# Editing a minibinder against a GAF and ANTAR domain-containing protein

The target is a GAF and ANTAR domain-containing protein from Actinomycetospora.

Target sequence: MTVPRDELIAEVVVALTDTLRDDFDVADMLYTLTTACTELLDVDAAGMLLIDDEGRLVPVAATHDGSANLERLQVMIREGPCLDAVKVVKAVSCVDLEQDVGRWPDFVAQARAEGFRAAHAEPVALRGQVVGGLNLFRTRAGPMPAADERIAHFLATAAAIGILHRRAHRDVETVKDQLQQALTSRIVIEQAKGVLAERHEVELEAAFARLRRHARNTHQPLAVAAKAVLDGSLDPG

Starting binder sequence: MSDRIYELIDELAELLAELLEVMRDQREFAEIVIEVFQDIARIFAGGESDKSAEEILQRHIERVKRLLEQ

Here is the predicted structure of the unmutated complex.
Amino acid sequence: MTVPRDELIAEVVVALTDTLRDDFDVADMLYTLTTACTELLDVDAAGMLLIDDEGRLVPVAATHDGSANLERLQVMIREGPCLDAVKVVKAVSCVDLEQDVGRWPDFVAQARAEGFRAAHAEPVALRGQVVGGLNLFRTRAGPMPAADERIAHFLATAAAIGILHRRAHRDVETVKDQLQQALTSRIVIEQAKGVLAERHEVELEAAFARLRRHARNTHQPLAVAAKAVLDGSLDPG
Amino acid sequence: MSDRIYELIDELAELLAELLEVMRDQREFAEIVIEVFQDIARIFAGGESDKSAEEILQRHIERVKRLLEQ
């Protein structure tokens, strides 16, 4: 059963609200926004990267092992749609990755090996100040619906507001603090996925879906639900 | 949903970015952003006609512009 669009959008607003009121970490918001992409938009995988103090992209969230691999590859080889989007501070869209081999030969080879045929990258930016990148991938060629591109841009803008507000707040949160929060949360989430996959004899994607569903239904951050799985207090079936 | 609604959303986002840089009361800023995003969420969910959505967004734009002039 699919979750209605209005409930998914409300979840995004709640995540932003909690971040702006200092109730939840930026990392929790970023995971919520990233995972909402695969449910709100006609995309199969999403990933989020943040920019560190030296201007380098650091992968911080992903919905799929393939998108996680592509995040790491783009950073390692300094090639890909996310790097281009961040550099020019504009969305970069590829409706058929096979036709963009000339732009990103190594990225395209790996993206196709992961089963993706199309990509869309949004800079996470506000007034030209870029703080990260949002990557969206599809397993079929063709344009993302125009309405979905606009929602993706809105989600990237929401992420930028949450990030920059926390950096400007009186109890200043640094780039390093936000990166540490995000990387720690990612570790906990991956561990919980492994526990659920083993316990219930399901694939990692199904384990992630169970964890995500529980977090959504109880209105809590994904990392909080993940910690509860690890300490034994939660077993989402 | 018309291109005009998305243009207003983009304009509002830019104004919020300006407000973030100058507004001293971060709690008040947070409440403004929350109100804006709640209304945008309702608009994306199809809870407003295009005319009503435009009116809502224009009110937020005017409010933020007034705050920036202070």

Every structure described here, and every gain, loss or tie, comes from computation rather than measurement.

Trial 1. Changing binder glycine 47 to lysine leaves computed binding about the same. This loop position has no steady contact as glycine, while the lysine forms a salt bridge with target Asp6. Binder Ala41, however, loses its packing against target Ile9. An added charge pair is evidently not enough here, and the starting design remains the parent, the design on which edits are made.

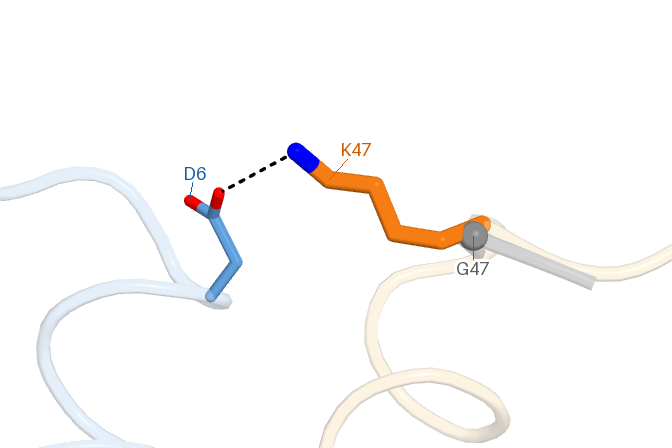
Glycine 47 to lysine beside target Asp6, with the old residue in gray, the new in orange and the target's residues in blue. Only one of the repeated predictions is pictured each time, with dashes for its possible hydrogen bonds; the text counts only contacts that most of the models share.

Trial 2. With alanine 41 to arginine, the binder is predicted to bind worse. The alanine, in the second helix, rests against target Ile9, whereas the arginine lies against target Ala10. A long, charged side chain probably suits this nonpolar patch poorly. The edit is dropped.

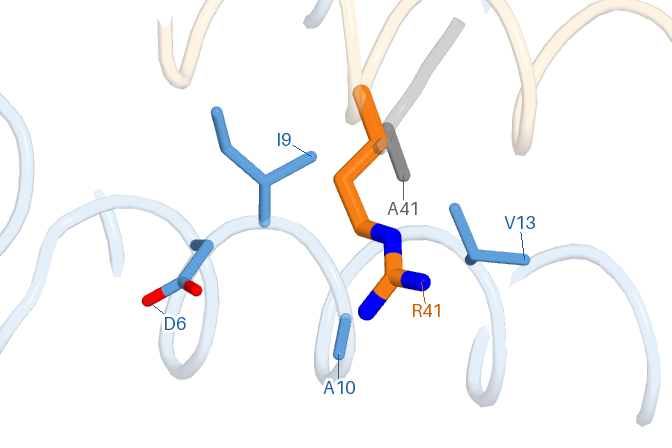
Alanine 41 to arginine, with target Asp6, Ile9, Ala10 and Val13.

Trial 3. Glutamate 14 to aspartate, glutamate 18 to phenylalanine and alanine 41 to leucine are together predicted to be tolerated. In the first helix, position 14 only grazes target Arg127 before and after, while position 18 gives up its salt bridge and packing with that arginine. Binder Leu41 keeps target Ile9 and adds Val12 and Phe154, though binder Ala45 loses target Asp6. Extra hydrophobic contact may offset the losses, but the effects cannot be separated. The parent stays.

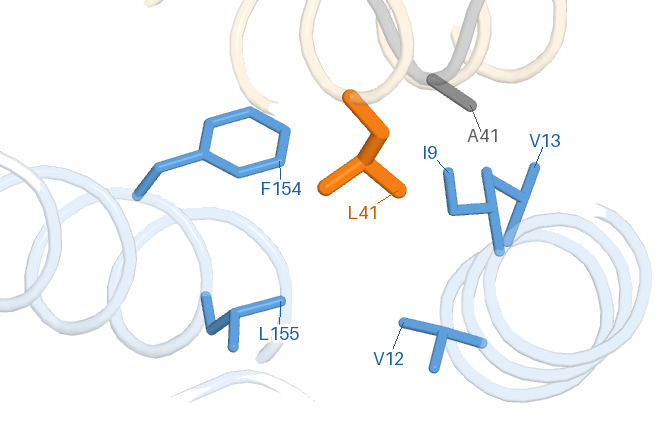
Alanine 41 to leucine, with target Ile9, Val12, Val13, Phe154 and Leu155.

Trial 4. A variant with leucine 20 to glutamine, glutamate 21 to serine and alanine 41 to tyrosine underperforms badly in silico. In the parent, Leu20 packs against target Leu164 and His165, Glu21 pairs with target Arg127, and Ala41 meets target Ile9. The variant has no reliable modelled placement, so its contacts are unknown. Lost hydrophobic packing, a lost charge pair or crowding at position 41 could each contribute. None of the edits is kept.

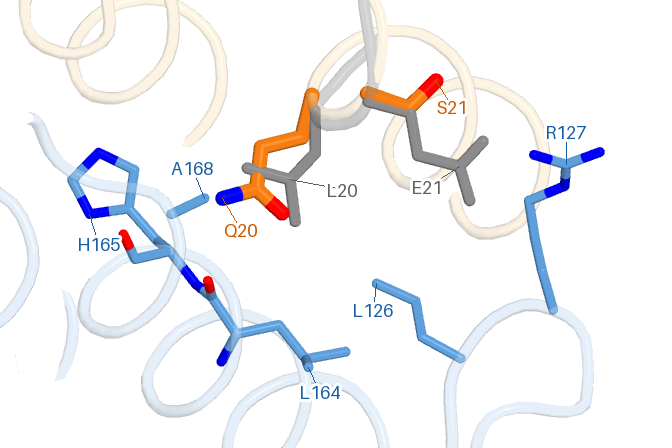
Leucine 20 to glutamine and glutamate 21 to serine, laid onto the parent's pose near target Leu126, Arg127, Leu164 and His165.

Trial 5. Computed binding goes down sharply with phenylalanine 37 to arginine. From the second helix, the binder's ring fits among target Leu16, Phe154, Ala158 and Ile161, a wholly nonpolar set. With arginine, the binder can no longer be placed with confidence. The likely cause is that the edit both removes a hydrophobic anchor and puts a charge where burial is costly. Phe37 stays.

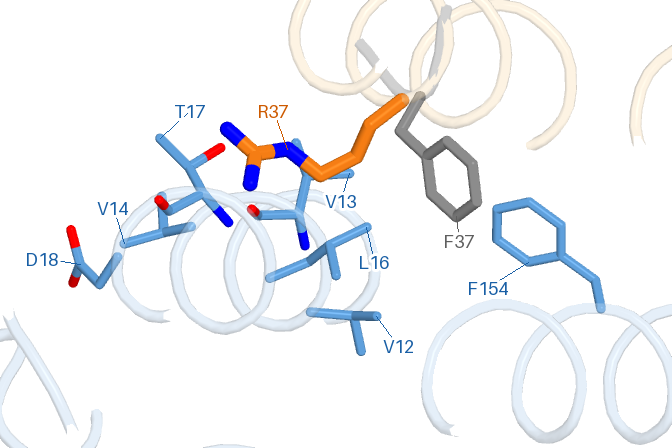
Phenylalanine 37 to arginine, laid onto the parent's pose near target Val13, Leu16, Thr17 and Phe154.

Trial 6. Combining glutamine 38 to lysine, alanine 45 to glycine and glycine 47 to lysine gives a binder that outperforms the parent in silico. Positions 38 and 45, in the second helix, loosen their contacts with target Val13 and Asp6, respectively. Binder Lys47 now packs against target Asp6 as well as forming a salt bridge. Glycine might give the neighbouring loop room to settle, but the lysine alone made no difference in trial 1, and no single edit can take the credit. All three enter the new parent.

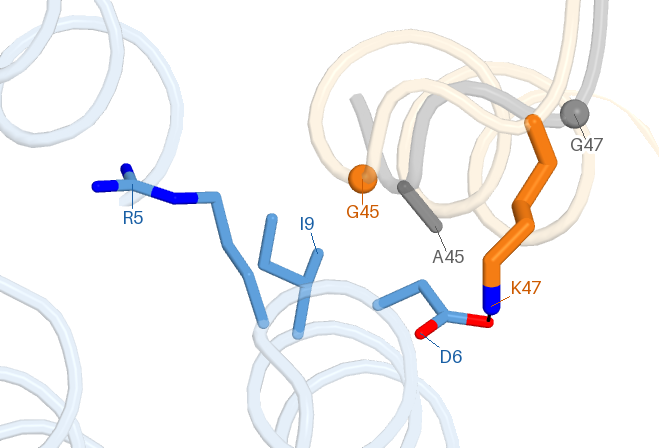
Alanine 45 to glycine and glycine 47 to lysine, with target Arg5, Asp6 and Ile9.

Trial 7. Trimming isoleucine 34 to alanine leaves the binder ranking about level with the parent. The isoleucine, in the second helix, packs against target Thr17 and Arg21, and alanine retains only Thr17. Binder Leu20 also loses contact with target Leu164. Bulk at position 34 seems dispensable, perhaps because these polar neighbours reward it little. The parent keeps Ile34.

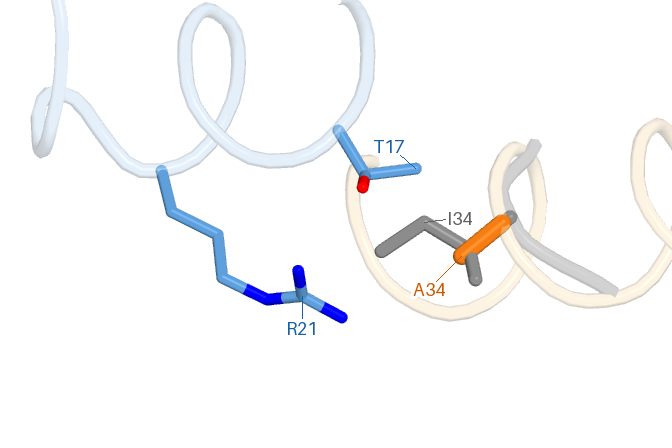
Isoleucine 34 to alanine, with target Thr17 and Arg21.

Trial 8. Lysine 38 to histidine is predicted to be neutral. Both side chains merely brush target Val13, so there is apparently little interaction to lose and none gained. Lys38 is retained.

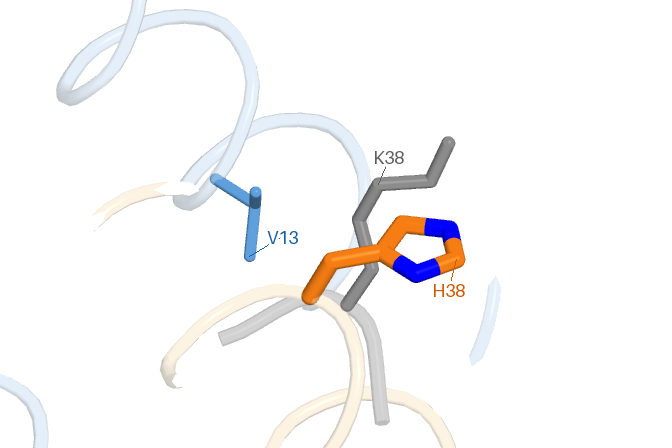
Lysine 38 to histidine, with target Val13.

Trial 9. After tyrosine 6 to methionine, computed binding holds steady. Either residue packs against target Arg150 from the first helix, which suggests that an aromatic ring is optional here. That arginine also gains a backbone hydrogen bond from binder Met1 and packing from binder Phe44, without a net benefit. The parent is unchanged.

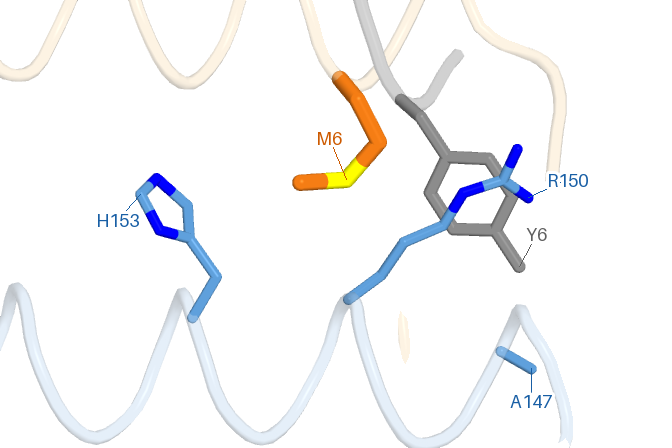
Tyrosine 6 to methionine, with target Ala147, Arg150 and His153.

Trial 10. Phenylalanine 44 to tyrosine is predicted to be tolerated. The ring, late in the second helix, still packs against target Ile151 and Phe154 and now reaches Ile9 too. The shared aromatic ring probably does the useful work, with the hydroxyl adding little. Phe44 remains.

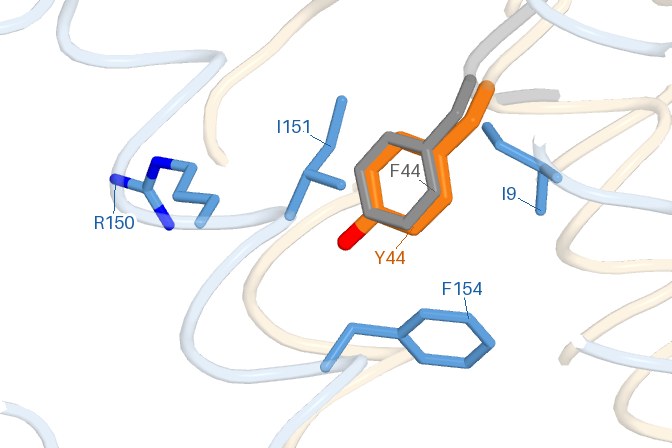
Phenylalanine 44 to tyrosine, with target Ile9, Arg150, Ile151 and Phe154.

Trial 11. With alanine 13 to tyrosine, computed binding goes up. The alanine, in the first helix, scarcely reaches target Leu126 and Thr157, whereas tyrosine packs against target His153, Phe154 and Thr157. The ring plausibly fills unused space beside aromatic partners. The surroundings shift too: target Arg150 exchanges its salt bridge with binder Asp3 for one with Asp10 and gains packing from Phe44, while binder Glu14 pairs with target Arg127. This variant becomes the parent.

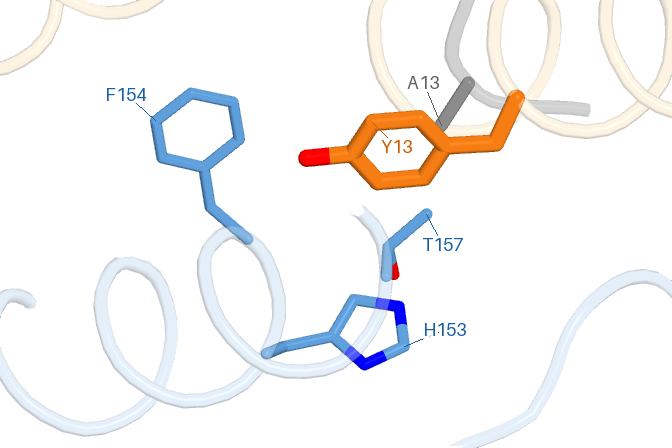
Alanine 13 to tyrosine, with target His153, Phe154 and Thr157.

Trial 12. Glutamine 26 to histidine is predicted to be advantageous. Early in the second helix, the parent's glutamine packs against and hydrogen-bonds to both target His165 and His169. The histidine keeps a backbone hydrogen bond to His165 and packing on His169. Elsewhere, binder Glu21 gains a hydrogen bond to target Gln129 and binder Phe37 reaches target Thr157, while binder Tyr13 loses target Phe154. The sparser local contacts do not explain the gain, though ring-to-ring packing or a small shift in fit might. His26 is carried forward.

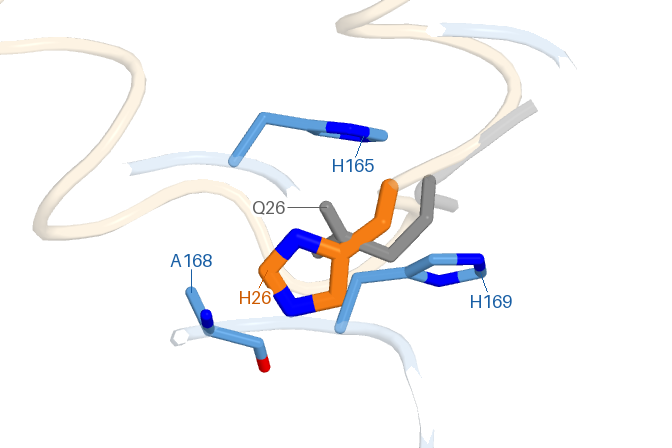
Glutamine 26 to histidine, with target His165, Ala168 and His169.

Trial 13. The binder ranks worse with aspartate 10 to tryptophan. This first-helix position trades a salt bridge with target Arg150 for packing against target His153. Binder Asp3 resumes pairing with Arg150, but the Glu21 and Phe37 contacts gained in trial 12 disappear. A small acid seems to suit this spot beside the arginine better than a bulky ring, which may disturb the wider fit. Asp10 stays.

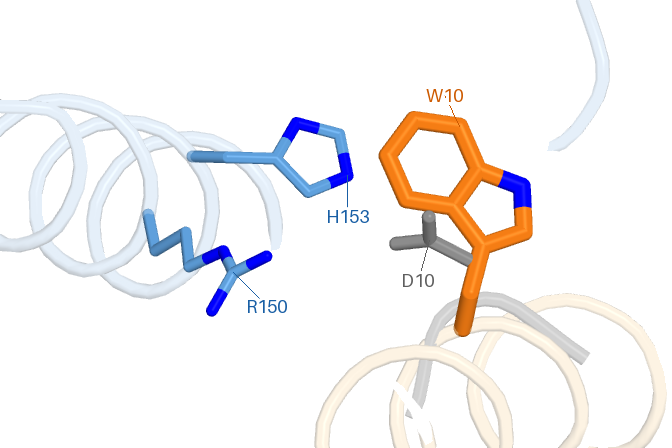
Aspartate 10 to tryptophan, with target Arg150 and His153.

Trial 14. Alanine 41 to threonine is predicted to be damaging. In this parent the alanine lies in light contact with target Ile9, Val13 and Phe154, while threonine presses against Ile9 and Ala10. Binder Phe37 gains target Val13 but loses Thr157, and binder Asp10 and Phe44 both let go of target Arg150. Since leucine was tolerated in trial 3, albeit with other edits, polarity or shape is a likelier problem than size alone. Threonine brings a hydroxyl and branches close to the backbone, which helices disfavor. The edit is discarded.

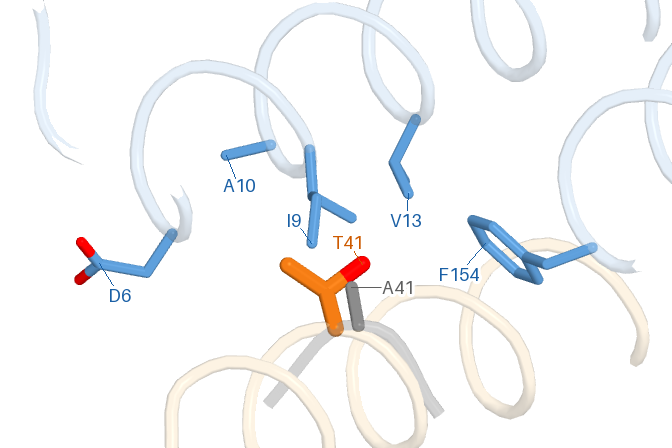
Alanine 41 to threonine, with target Ile9, Ala10, Val13 and Phe154.

Trial 15. Glutamate 18 to glutamine makes no appreciable difference in silico. The glutamine still packs against target Arg127 but cannot form the salt bridge. Binder Glu21 takes up that role, leaving its hydrogen bond to target Gln129. Neighbouring acids appear able to cover for one another, which also fits trial 3. The parent keeps Glu18.

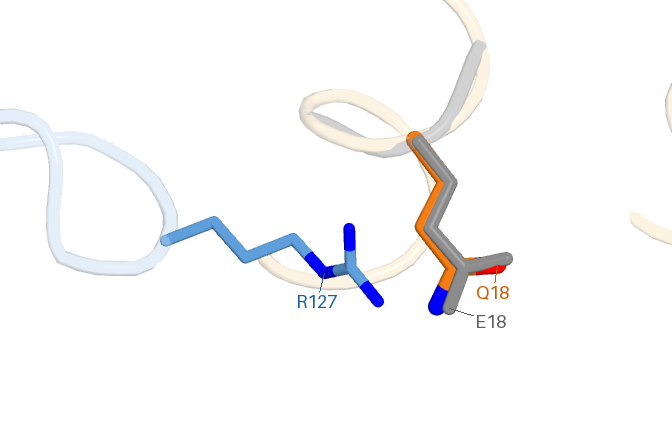
Glutamate 18 to glutamine, with target Arg127.

Trial 16. With phenylalanine 29 to tyrosine, lysine 38 to valine and phenylalanine 44 to isoleucine, all in the second helix, the binder is predicted to bind worse. Position 29 still packs against target His165, but valine only skims target Val13, on which the lysine rests in this parent. Binder Ile44 keeps target Ile151 and Phe154 and loses Arg150. Binder Tyr13 regains target Phe154, while binder Glu21 loses target Gln129. The missing ring at 44, or two new residues branched near the helix backbone, could be responsible, but no edit is isolated. The parent stands.

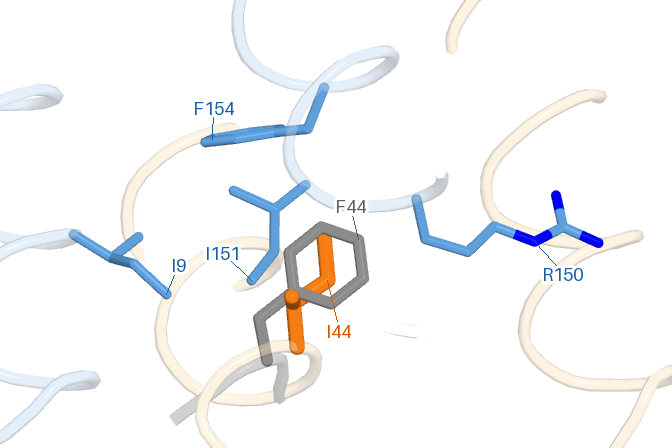
Phenylalanine 44 to isoleucine, with target Ile9, Arg150, Ile151 and Phe154.

The best design overall is the one from trial 12. It carries alanine 13 to tyrosine, glutamine 26 to histidine, glutamine 38 to lysine, alanine 45 to glycine and glycine 47 to lysine. It ranks far better than the start, and its interface is modelled with confidence.

Final binder sequence: MSDRIYELIDELYELLAELLEVMRDHREFAEIVIEVFKDIARIFGGKESDKSAEEILQRHIERVKRLLEQ

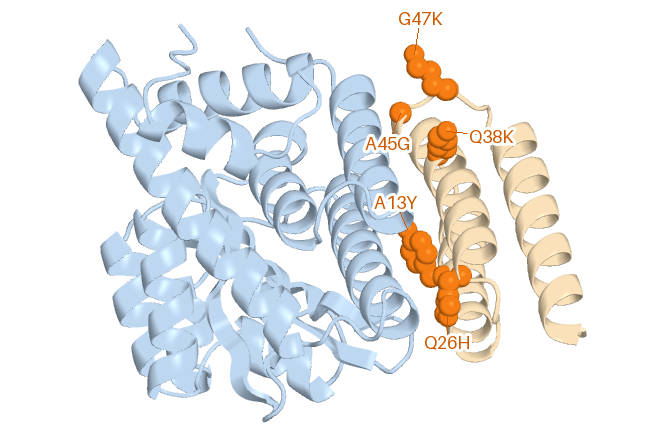
The whole final complex, with the target in pale blue, the binder in pale orange and the side chains that differ from the start as orange spheres.

Against this target, the predictions favor a hydrophobic center built on binder Phe37, which meets target Leu16, Phe154, Thr157, Ala158 and Ile161. Around it they favor tyrosine at binder position 13, against target His153 and Thr157, and phenylalanine or tyrosine at 44, against target Ile151 and Phe154. Toward one end, histidine at binder position 26 is preferred to glutamine beside target His165 and His169. Binder Leu20 packs nearby on target Leu164 and His165, though its contribution is never tested alone.

Around this center, the predictions favor complementary charges: binder Asp10 for target Arg150, and acids among binder positions 14, 18 and 21 for target Arg127, with Glu18 itself replaceable. Binder Lys47 pairs with target Asp6, but shows a benefit only together with Lys38 and Gly45. Binder positions 6, 34 and 38 each accept the substitute tried alone there.

The predictions argue against a charge at binder position 37, tryptophan in place of Asp10, and arginine or threonine at 41, where a nonpolar residue such as alanine appears the safer choice.